# Designing a minibinder against RimM

The target is RimM, a ribosome maturation factor from Schleiferia thermophila. Its site combines strands with neighboring loops and short helices, which a 70-residue minibinder meets through its first and third helices.

Target sequence: MSKSKLIPFGKIIKPHGLNGHVVFKLYNDNLDISNLDHLFIDIGADTLPFLIEYIQTLPKGFKIKFEEFSKLEDTTDIIGREAFLREHDYNRLLQESGVEEIPILEYAAFIENENQPFGKVVSVLENKYQNVIEIAHNSGAQVLVPWVEPFIVSIDHSNKKIIFRLPEGLLDMYLGKKIIGS

Starting binder: SSKEAKQLFILEQLIALYEKIGFPPGKAEEFRRRKDEIVRMLEEKKDPEDVSKALAELMALIFEAMFNRQ

Predicted starting complex, target first:
Amino acid sequence: MSKSKLIPFGKIIKPHGLNGHVVFKLYNDNLDISNLDHLFIDIGADTLPFLIEYIQTLPKGFKIKFEEFSKLEDTTDIIGREAFLREHDYNRLLQESGVEEIPILEYAAFIENENQPFGKVVSVLENKYQNVIEIAHNSGAQVLVPWVEPFIVSIDHSNKKIIFRLPEGLLDMYLGKKIIGS
Amino acid sequence: SSKEAKQLFILEQLIALYEKIGFPPGKAEEFRRRKDEIVRMLEEKKDPEDVSKALAELMALIFEAMFNRQ
Repeated sequence: MSKSKLIPFGKIIKPHGLNGHVVFKLYNDNLDISNLDHLFIDIGADTLPFLIEYIQTLPKGFKIKFEEFSKLEDTTDIIGREAFLREHDYNRLLQESGVEEIPILEYAAFIENENQPFGKVVSVLENKYQNVIEIAHNSGAQVLVPWVEPFIVSIDHSNKKIIFRLPEGLLDMYLGKKIIGS
Repeated sequence: SSKEAKQLFILEQLIALYEKIGFPPGKAEEFRRRKDEIVRMLEEKKDPEDVSKALAELMALIFEAMFNRQ
């Protein structure tokens, strides 16, 4: 099966008890995951969905019972593995939790069809109508890109890359004060 | 605030880029007029959400004009 776009969500840390529960560490602690009904877990050759029976909050993370697990041995293959959500489920969870964090900080920024990054995301300025992505250009210049669908070709969370298609000359405007006639 | 100032900075760069590439001069003037109206909203301390919305809407119009200038 071809993979859909998956967002890193957390990690299965260790078994919890003898009855098939695990300790889960959530990457974005601001999310309310109490009603979450599934996770995708990277088991090496594939990333597969696992249905959640219930979640209980722990002092450091969460106890998760998966529907198909009933004993310690059932958890062996998922311990230490990274967990994911599909992008639309992750975005719905953000909205339901009232959290507007966008997990692209430190991502390498590329122009479409270029194999070298032009900079790195250092901040995202959040507001209700338009987020603004702040990028440290390789030259040290600050580049500001509005978060709009036409400008964002893709976000590759696995490789921590964000790929832009920007209006021709926009980057040069941020940089153009340094280059005359070259 | 800081967010609106950065939106405005982006908007000014887009307008300057539009003017540099030489497409309809009346259109660039219209964008500047609309930008000046939004700056006035900022100076009059209008609701920051209304300012941010106006900035985002104008930016979208400029994007449309840039992509369709061919």

All structures here are models, and every effect on binding is a computed estimate that no experiment has tested. Each step mutates the working design, the best binder so far, and is judged against it.

## The two contact helices

Problem: Step 1 changes binder leucine 17 to methionine, phenylalanine 63 to serine and phenylalanine 67 to methionine. Leu17 rests on target Gly169, Leu170 and Met173, while the phenylalanines cover the patch around target Phe151. What happens?

Solution: The variant is predicted to bind worse and is dropped. It cannot be placed reliably on the target, so its contacts are unknown, though polar serine plausibly suits that greasy patch poorly.

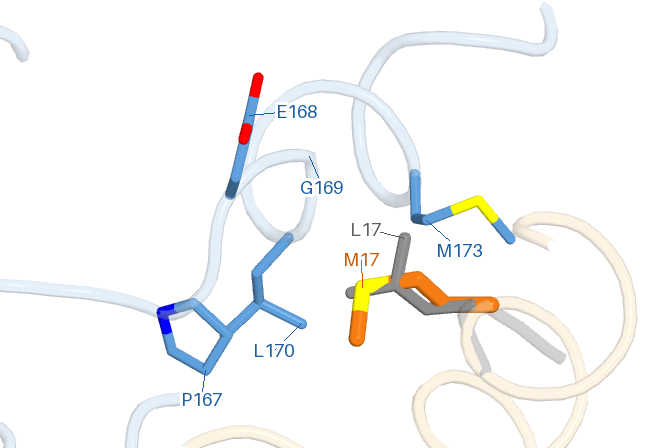
Leucine 17 to methionine, overlaid on the earlier pose, with the old side chain gray, the new one orange and target Pro167 through Leu170 and Met173 blue. Each close-up shows one of several predicted models, with close polar atoms joined by dashes; the discussion ignores those that don't recur across predictions.

Problem: Binder Lys3 hydrogen-bonds to the backbone of target Glu126. What follows when step 2 changes lysine 3 to isoleucine?

Solution: This design is predicted to bind far better and becomes the working design. Ile3 nestles against target Leu125, Glu126, Asn127 and Val132. Nonpolar packing here is probably worth more than an exposed hydrogen bond.

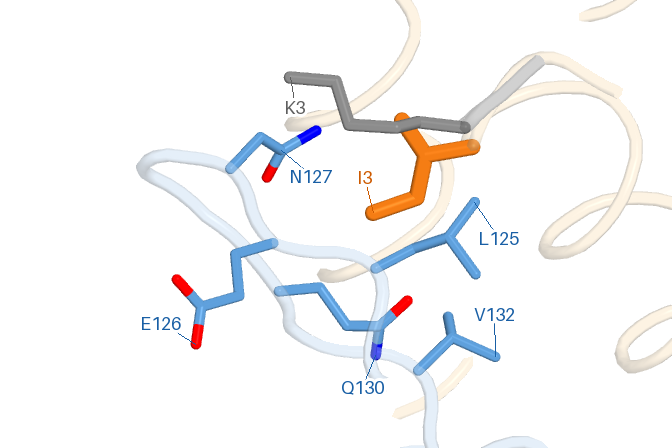
Lysine 3 to isoleucine beside target Leu125, Glu126, Asn127 and Val132.

Problem: Step 3 changes binder glutamine 7 to serine, glutamine 13 to tryptophan and glutamate 49 to tyrosine. The originals touch target Gln130, Tyr174 and Tyr129 respectively, with Gln7 making a hydrogen bond. How does the variant fare?

Solution: It is predicted to bind far worse and is discarded. With no trustworthy pose, contacts cannot explain the decline.

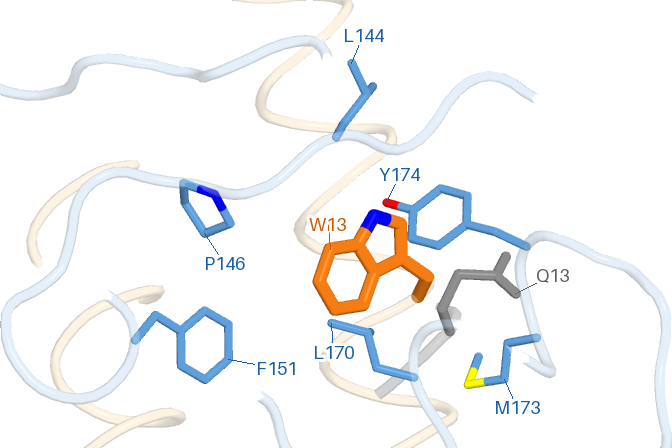
Glutamine 13 to tryptophan near target Leu170, Met173 and Tyr174.

Problem: Step 4 changes binder lysine 45 to glycine and phenylalanine 63 to valine. Lys45, in a loop, has no lasting target contact; Phe63 lies on target Pro146, Val148 and Phe151. What is the effect?

Solution: The pair is predicted to bind better, and both mutations stay. Val63 touches target Val148, Pro150 and Phe151, while binder Leu17 and Phe67 now reach target Pro167. A smaller hydrophobe may let the helices settle closer, although the loop mutation could contribute.

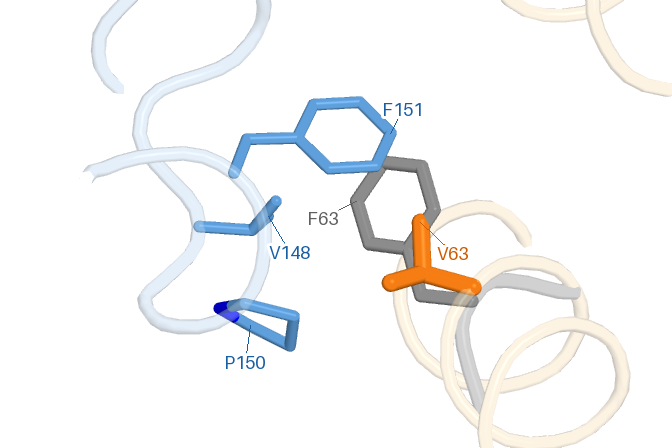
Phenylalanine 63 to valine by target Val148, Pro150 and Phe151, with the old binder overlaid on the new pose.

## The middle of helix 1

Problem: Step 5 changes binder isoleucine 10 to phenylalanine, alanine 16 to tryptophan and glutamate 49 to arginine. Ile10 sits on target Val132, Leu144 and Pro146, Ala16 grazes Met173, and Glu49 leans on Tyr129. Better or worse?

Solution: The variant is predicted to bind far worse and is set aside. Phe10 shifts to target Pro146, Phe151 and Leu170, Trp16 reaches Met173 and Ile179, and Arg49 forms a salt bridge with target Asp29. Losing the strand contacts at position 10 may outweigh these additions.

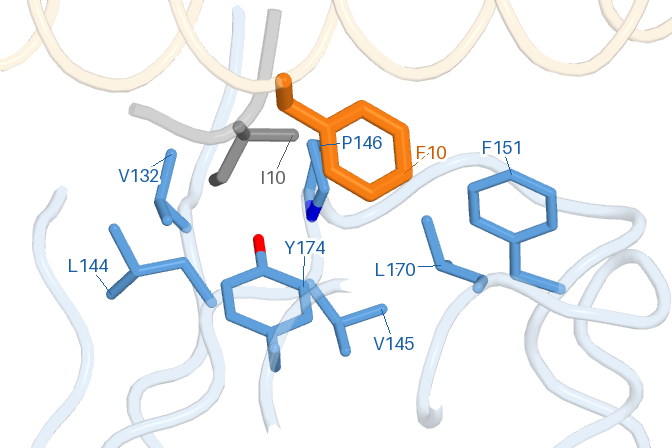
Isoleucine 10 to phenylalanine among target Val132, Leu144, Pro146, Phe151 and Leu170.

Problem: Binder Gln13 brushes target Leu170, Met173, Tyr174 and Lys177. What does step 6, glutamine 13 to lysine, do?

Solution: Predicted binding is about the same, so Gln13 remains. Lys13 lies against target Tyr174, suggesting that either long, flexible side chain fits.

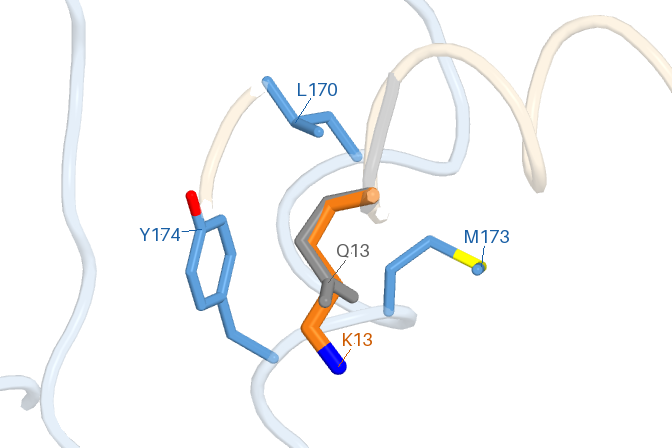
Glutamine 13 to lysine near target Leu170, Met173 and Tyr174, with the old binder overlaid on the new pose.

## Helix 3 and the target's loops

Problem: Step 7 changes binder serine 52 to glycine, alanine 60 to asparagine, glutamate 64 to aspartate and phenylalanine 67 to methionine. Ser52 hydrogen-bonds to target Asn127, and Phe67 covers Pro150, Phe151 and Pro167; the other two make no consistent contact. What results?

Solution: Together they are predicted to bind better, and all four carry forward. Met67 keeps the ring's partners and adds target Arg165, while the other new residues only skim the surface. Binder Gln7 gains hydrogen bonds to target Asn127 and Gln130. The helices may seat better, but no single mutation earns the credit.

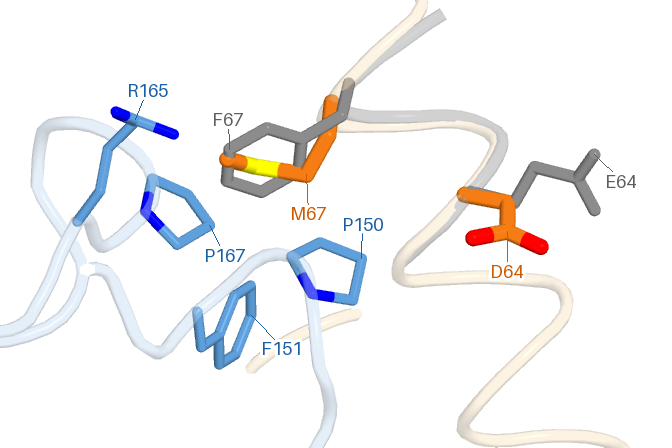
Phenylalanine 67 to methionine and glutamate 64 to aspartate near target Pro150, Phe151, Arg165 and Pro167, with the old binder overlaid on the new pose.

Problem: Step 8 changes binder isoleucine 3 to asparagine, glutamine 13 to aspartate and lysine 53 to isoleucine. Ile3 fills the patch by target Leu125 and Val132, Gln13 lightly touches the helix bearing Tyr174, and Lys53 lies along Tyr129. How does this compare?

Solution: It is predicted to bind far worse and is not kept. Asn3 bonds to the target's Glu126 backbone, Asp13 bonds to Tyr174 and pairs with Lys177, and Ile53 stays on Tyr129. These polar links probably cannot repay the packing lost at position 3.

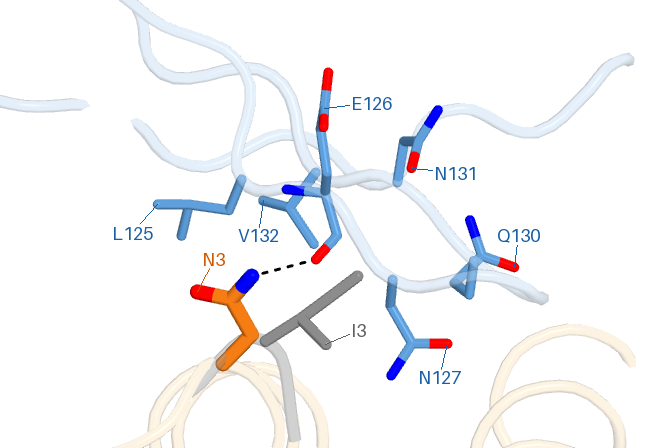
Isoleucine 3 to asparagine beside target Leu125, Glu126, Asn127 and Val132.

Problem: Step 9 changes binder glutamate 49 to glutamine, glycine 52 to threonine, valine 63 to alanine and methionine 66 to glutamine. Glu49 pairs with target Lys128 and bonds to Tyr129, which Gly52 grazes. Val63 occupies the target's Phe151 patch, and Met66 touches Pro167. What is expected?

Solution: The variant is predicted to bind worse, so the working design stands. Gln49 and Thr52 rest on target Tyr129, but the salt bridge and hydrogen bond from position 49 vanish. Ala63 and Gln66 keep their partners, though they offer less nonpolar surface. Either loss could matter.

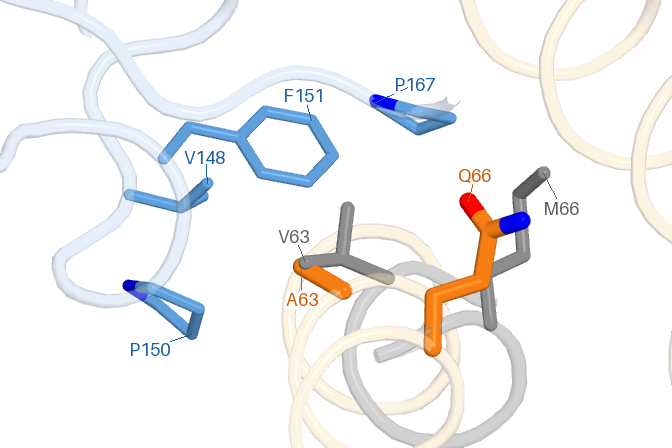
Valine 63 to alanine and methionine 66 to glutamine near target Val148, Pro150, Phe151 and Pro167.

## Along the length of the interface

Problem: Step 10 changes binder glutamine 7 to threonine and leucine 17 to isoleucine. Gln7 bonds to target Asn127 and Gln130; Leu17 meets Gly169, Leu170 and Met173. What happens?

Solution: This pair is predicted to bind worse and is dropped. Thr7 touches target Gln130 without either hydrogen bond, and Ile17 loses Gly169. Both side chains branch near the backbone, which may limit their reach.

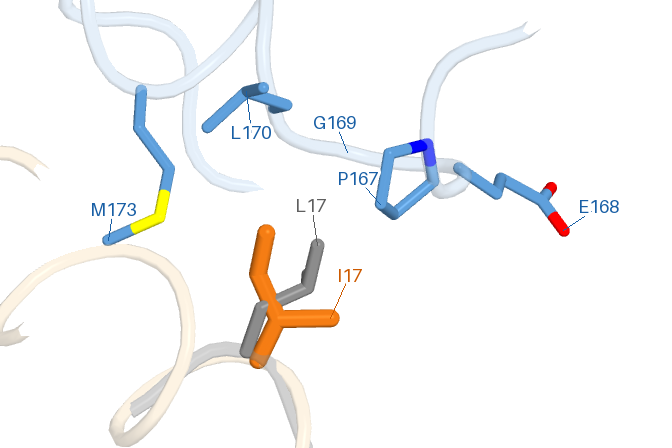
Leucine 17 to isoleucine near target Gly169, Leu170 and Met173.

Problem: Step 11 changes binder serine 1 to glycine, glutamate 4 to alanine, glutamine 13 to tryptophan and glycine 52 to phenylalanine. Glu4 bonds to target Asn127. Ser1, Gln13 and Gly52 make glancing contacts around target Asp29, Tyr174 and Asn127 respectively. What is the outcome?

Solution: The design is predicted to bind far worse and is discarded. Gly1 and Ala4 lose touch with the target, Trp13 meets Met173, and Phe52 meets target Tyr27 and Asn127. The missing hydrogen bond or crowding by the rings could be responsible.

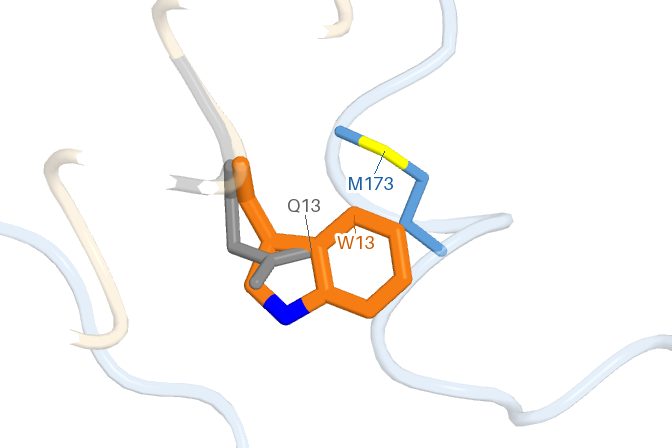
Glutamine 13 to tryptophan beside target Met173, with the old binder overlaid on the new pose.

Problem: Step 12 changes binder lysine 20 to alanine, isoleucine 21 to lysine and methionine 59 to isoleucine. Only Met59 has steady partners, target Gln130 and Pro146. How does the trio do?

Solution: It is predicted to bind better and becomes the working design. Ile59 keeps both partners, Ala20 makes no steady contact, and Lys21 bonds to the backbone of target Glu168. Binder Leu17 regains target Pro167, and binder Asn60 bonds to Gln130. These small additions may together explain the gain.

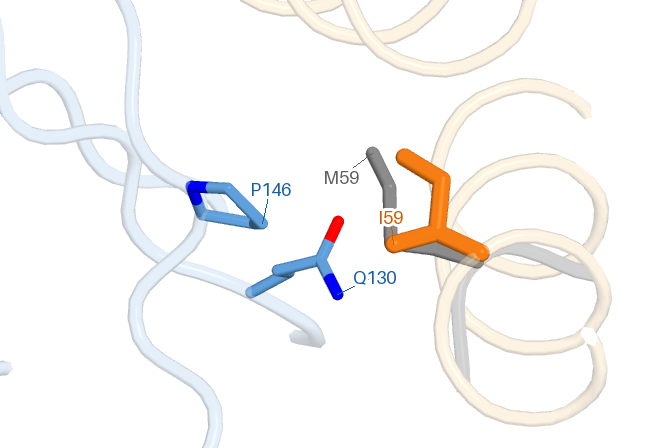
Methionine 59 to isoleucine by target Gln130 and Pro146, with the old binder overlaid on the new pose.

Problem: Step 13 changes binder lysine 6 to arginine, leucine 17 to isoleucine, isoleucine 59 to tyrosine and arginine 69 to phenylalanine. In order, the originals touch target Leu125 and Leu144; Pro167, Gly169, Leu170 and Met173; Gln130 and Pro146; and Pro150. What follows?

Solution: Predicted to bind far worse, this variant is set aside. Arg6 and Tyr59 retain their partners, but Ile17 misses target Pro167 and Gly169, and Phe69 leaves Pro150. Binder Ile3 also loses target Val132, so packing seems to loosen at both ends.

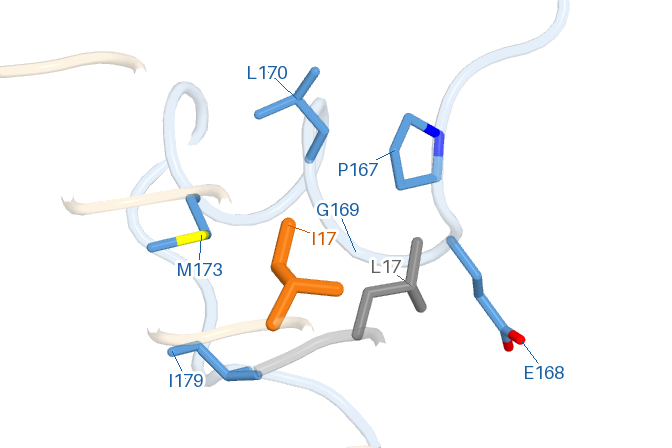
Leucine 17 to isoleucine near target Pro167, Gly169, Leu170 and Met173.

## The edges of the hydrophobic patches

Problem: Step 14 changes binder lysine 6 to leucine and methionine 67 to isoleucine. Lys6 lies across target Leu125 and Leu144, and Met67 spans Pro150, Phe151, Arg165 and Pro167. What is the net effect?

Solution: Predicted binding is essentially unchanged, and neither mutation is kept. Leu6 adds target Val132, while Ile67 holds only Pro150. A gain and a loss may cancel.

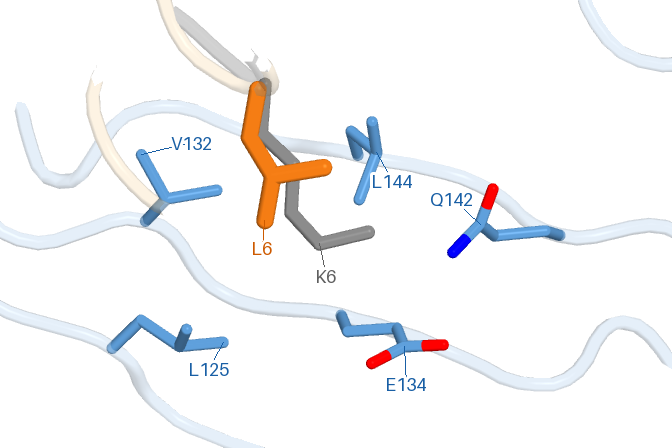
Lysine 6 to leucine beside target Leu125, Val132 and Leu144.

Problem: Binder Ile3 contacts target Leu125, Glu126, Asn127 and Val132. What comes of step 15, isoleucine 3 to glutamine?

Solution: The variant is predicted to bind worse, so Ile3 stays. Gln3 touches target Leu125 and Asn127 and bonds to the Gln130 backbone, but loses Glu126 and Val132. As with lysine and asparagine, a backbone hydrogen bond appears a poor substitute for hydrophobic fit.

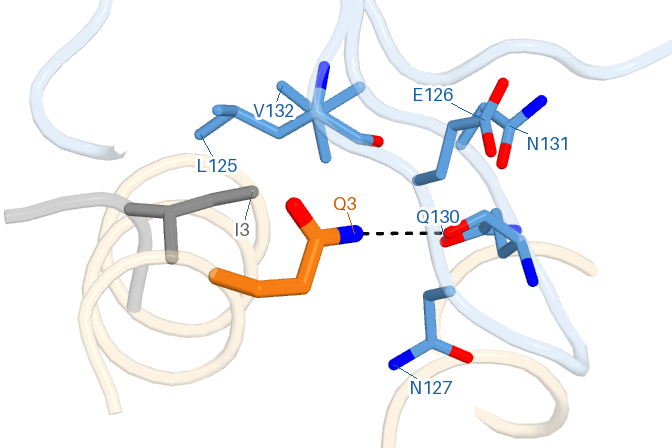
Isoleucine 3 to glutamine near target Leu125, Asn127, Gln130 and Val132.

## What RimM wants from a binder

The best design overall comes from step 12 and carries the mutations of steps 2, 4, 7 and 12. Its interface is modeled with confidence, and it is predicted to bind far better than the start.

Final binder: SSIEAKQLFILEQLIALYEAKGFPPGKAEEFRRRKDEIVRMLEEGKDPEDVGKALAELINLIVDAMMNRQ

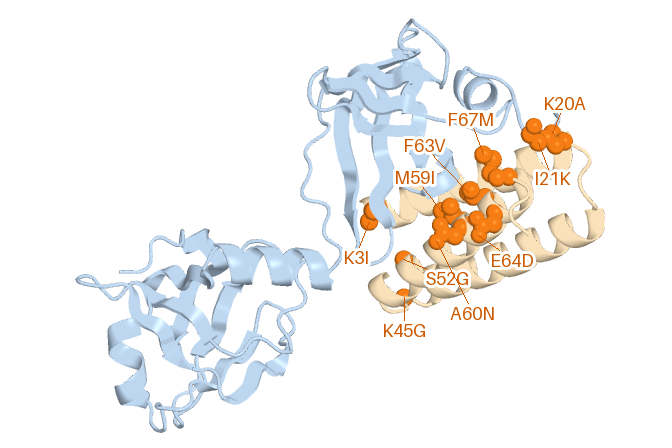
The final complex, with the target pale blue, the binder pale orange and side chains that differ from the start as orange spheres.

The predictions most clearly favor isoleucine at binder position 3, against target Leu125 and Val132. The other preferences rest largely on grouped mutations and are less certain. They include aliphatic side chains at binder Ile10, Leu17 and Ile59, with compact Val63 and flexible Met66 and Met67 over the target's Pro150, Phe151 and Pro167 patch.

Around this core, the models favor polar side chains that reach their partners: binder Glu4, Gln7 and Asn60 toward target Asn127 and Gln130, binder Glu49 toward Lys128 and Tyr129, and binder Lys21 toward the Glu168 backbone. Position 13 accepts glutamine or lysine.

The predictions argue against polar residues at binder position 3 and, more tentatively, against isoleucine at 17, alanine or serine at 63, and aromatic rings at 10, 13, 52 or 59.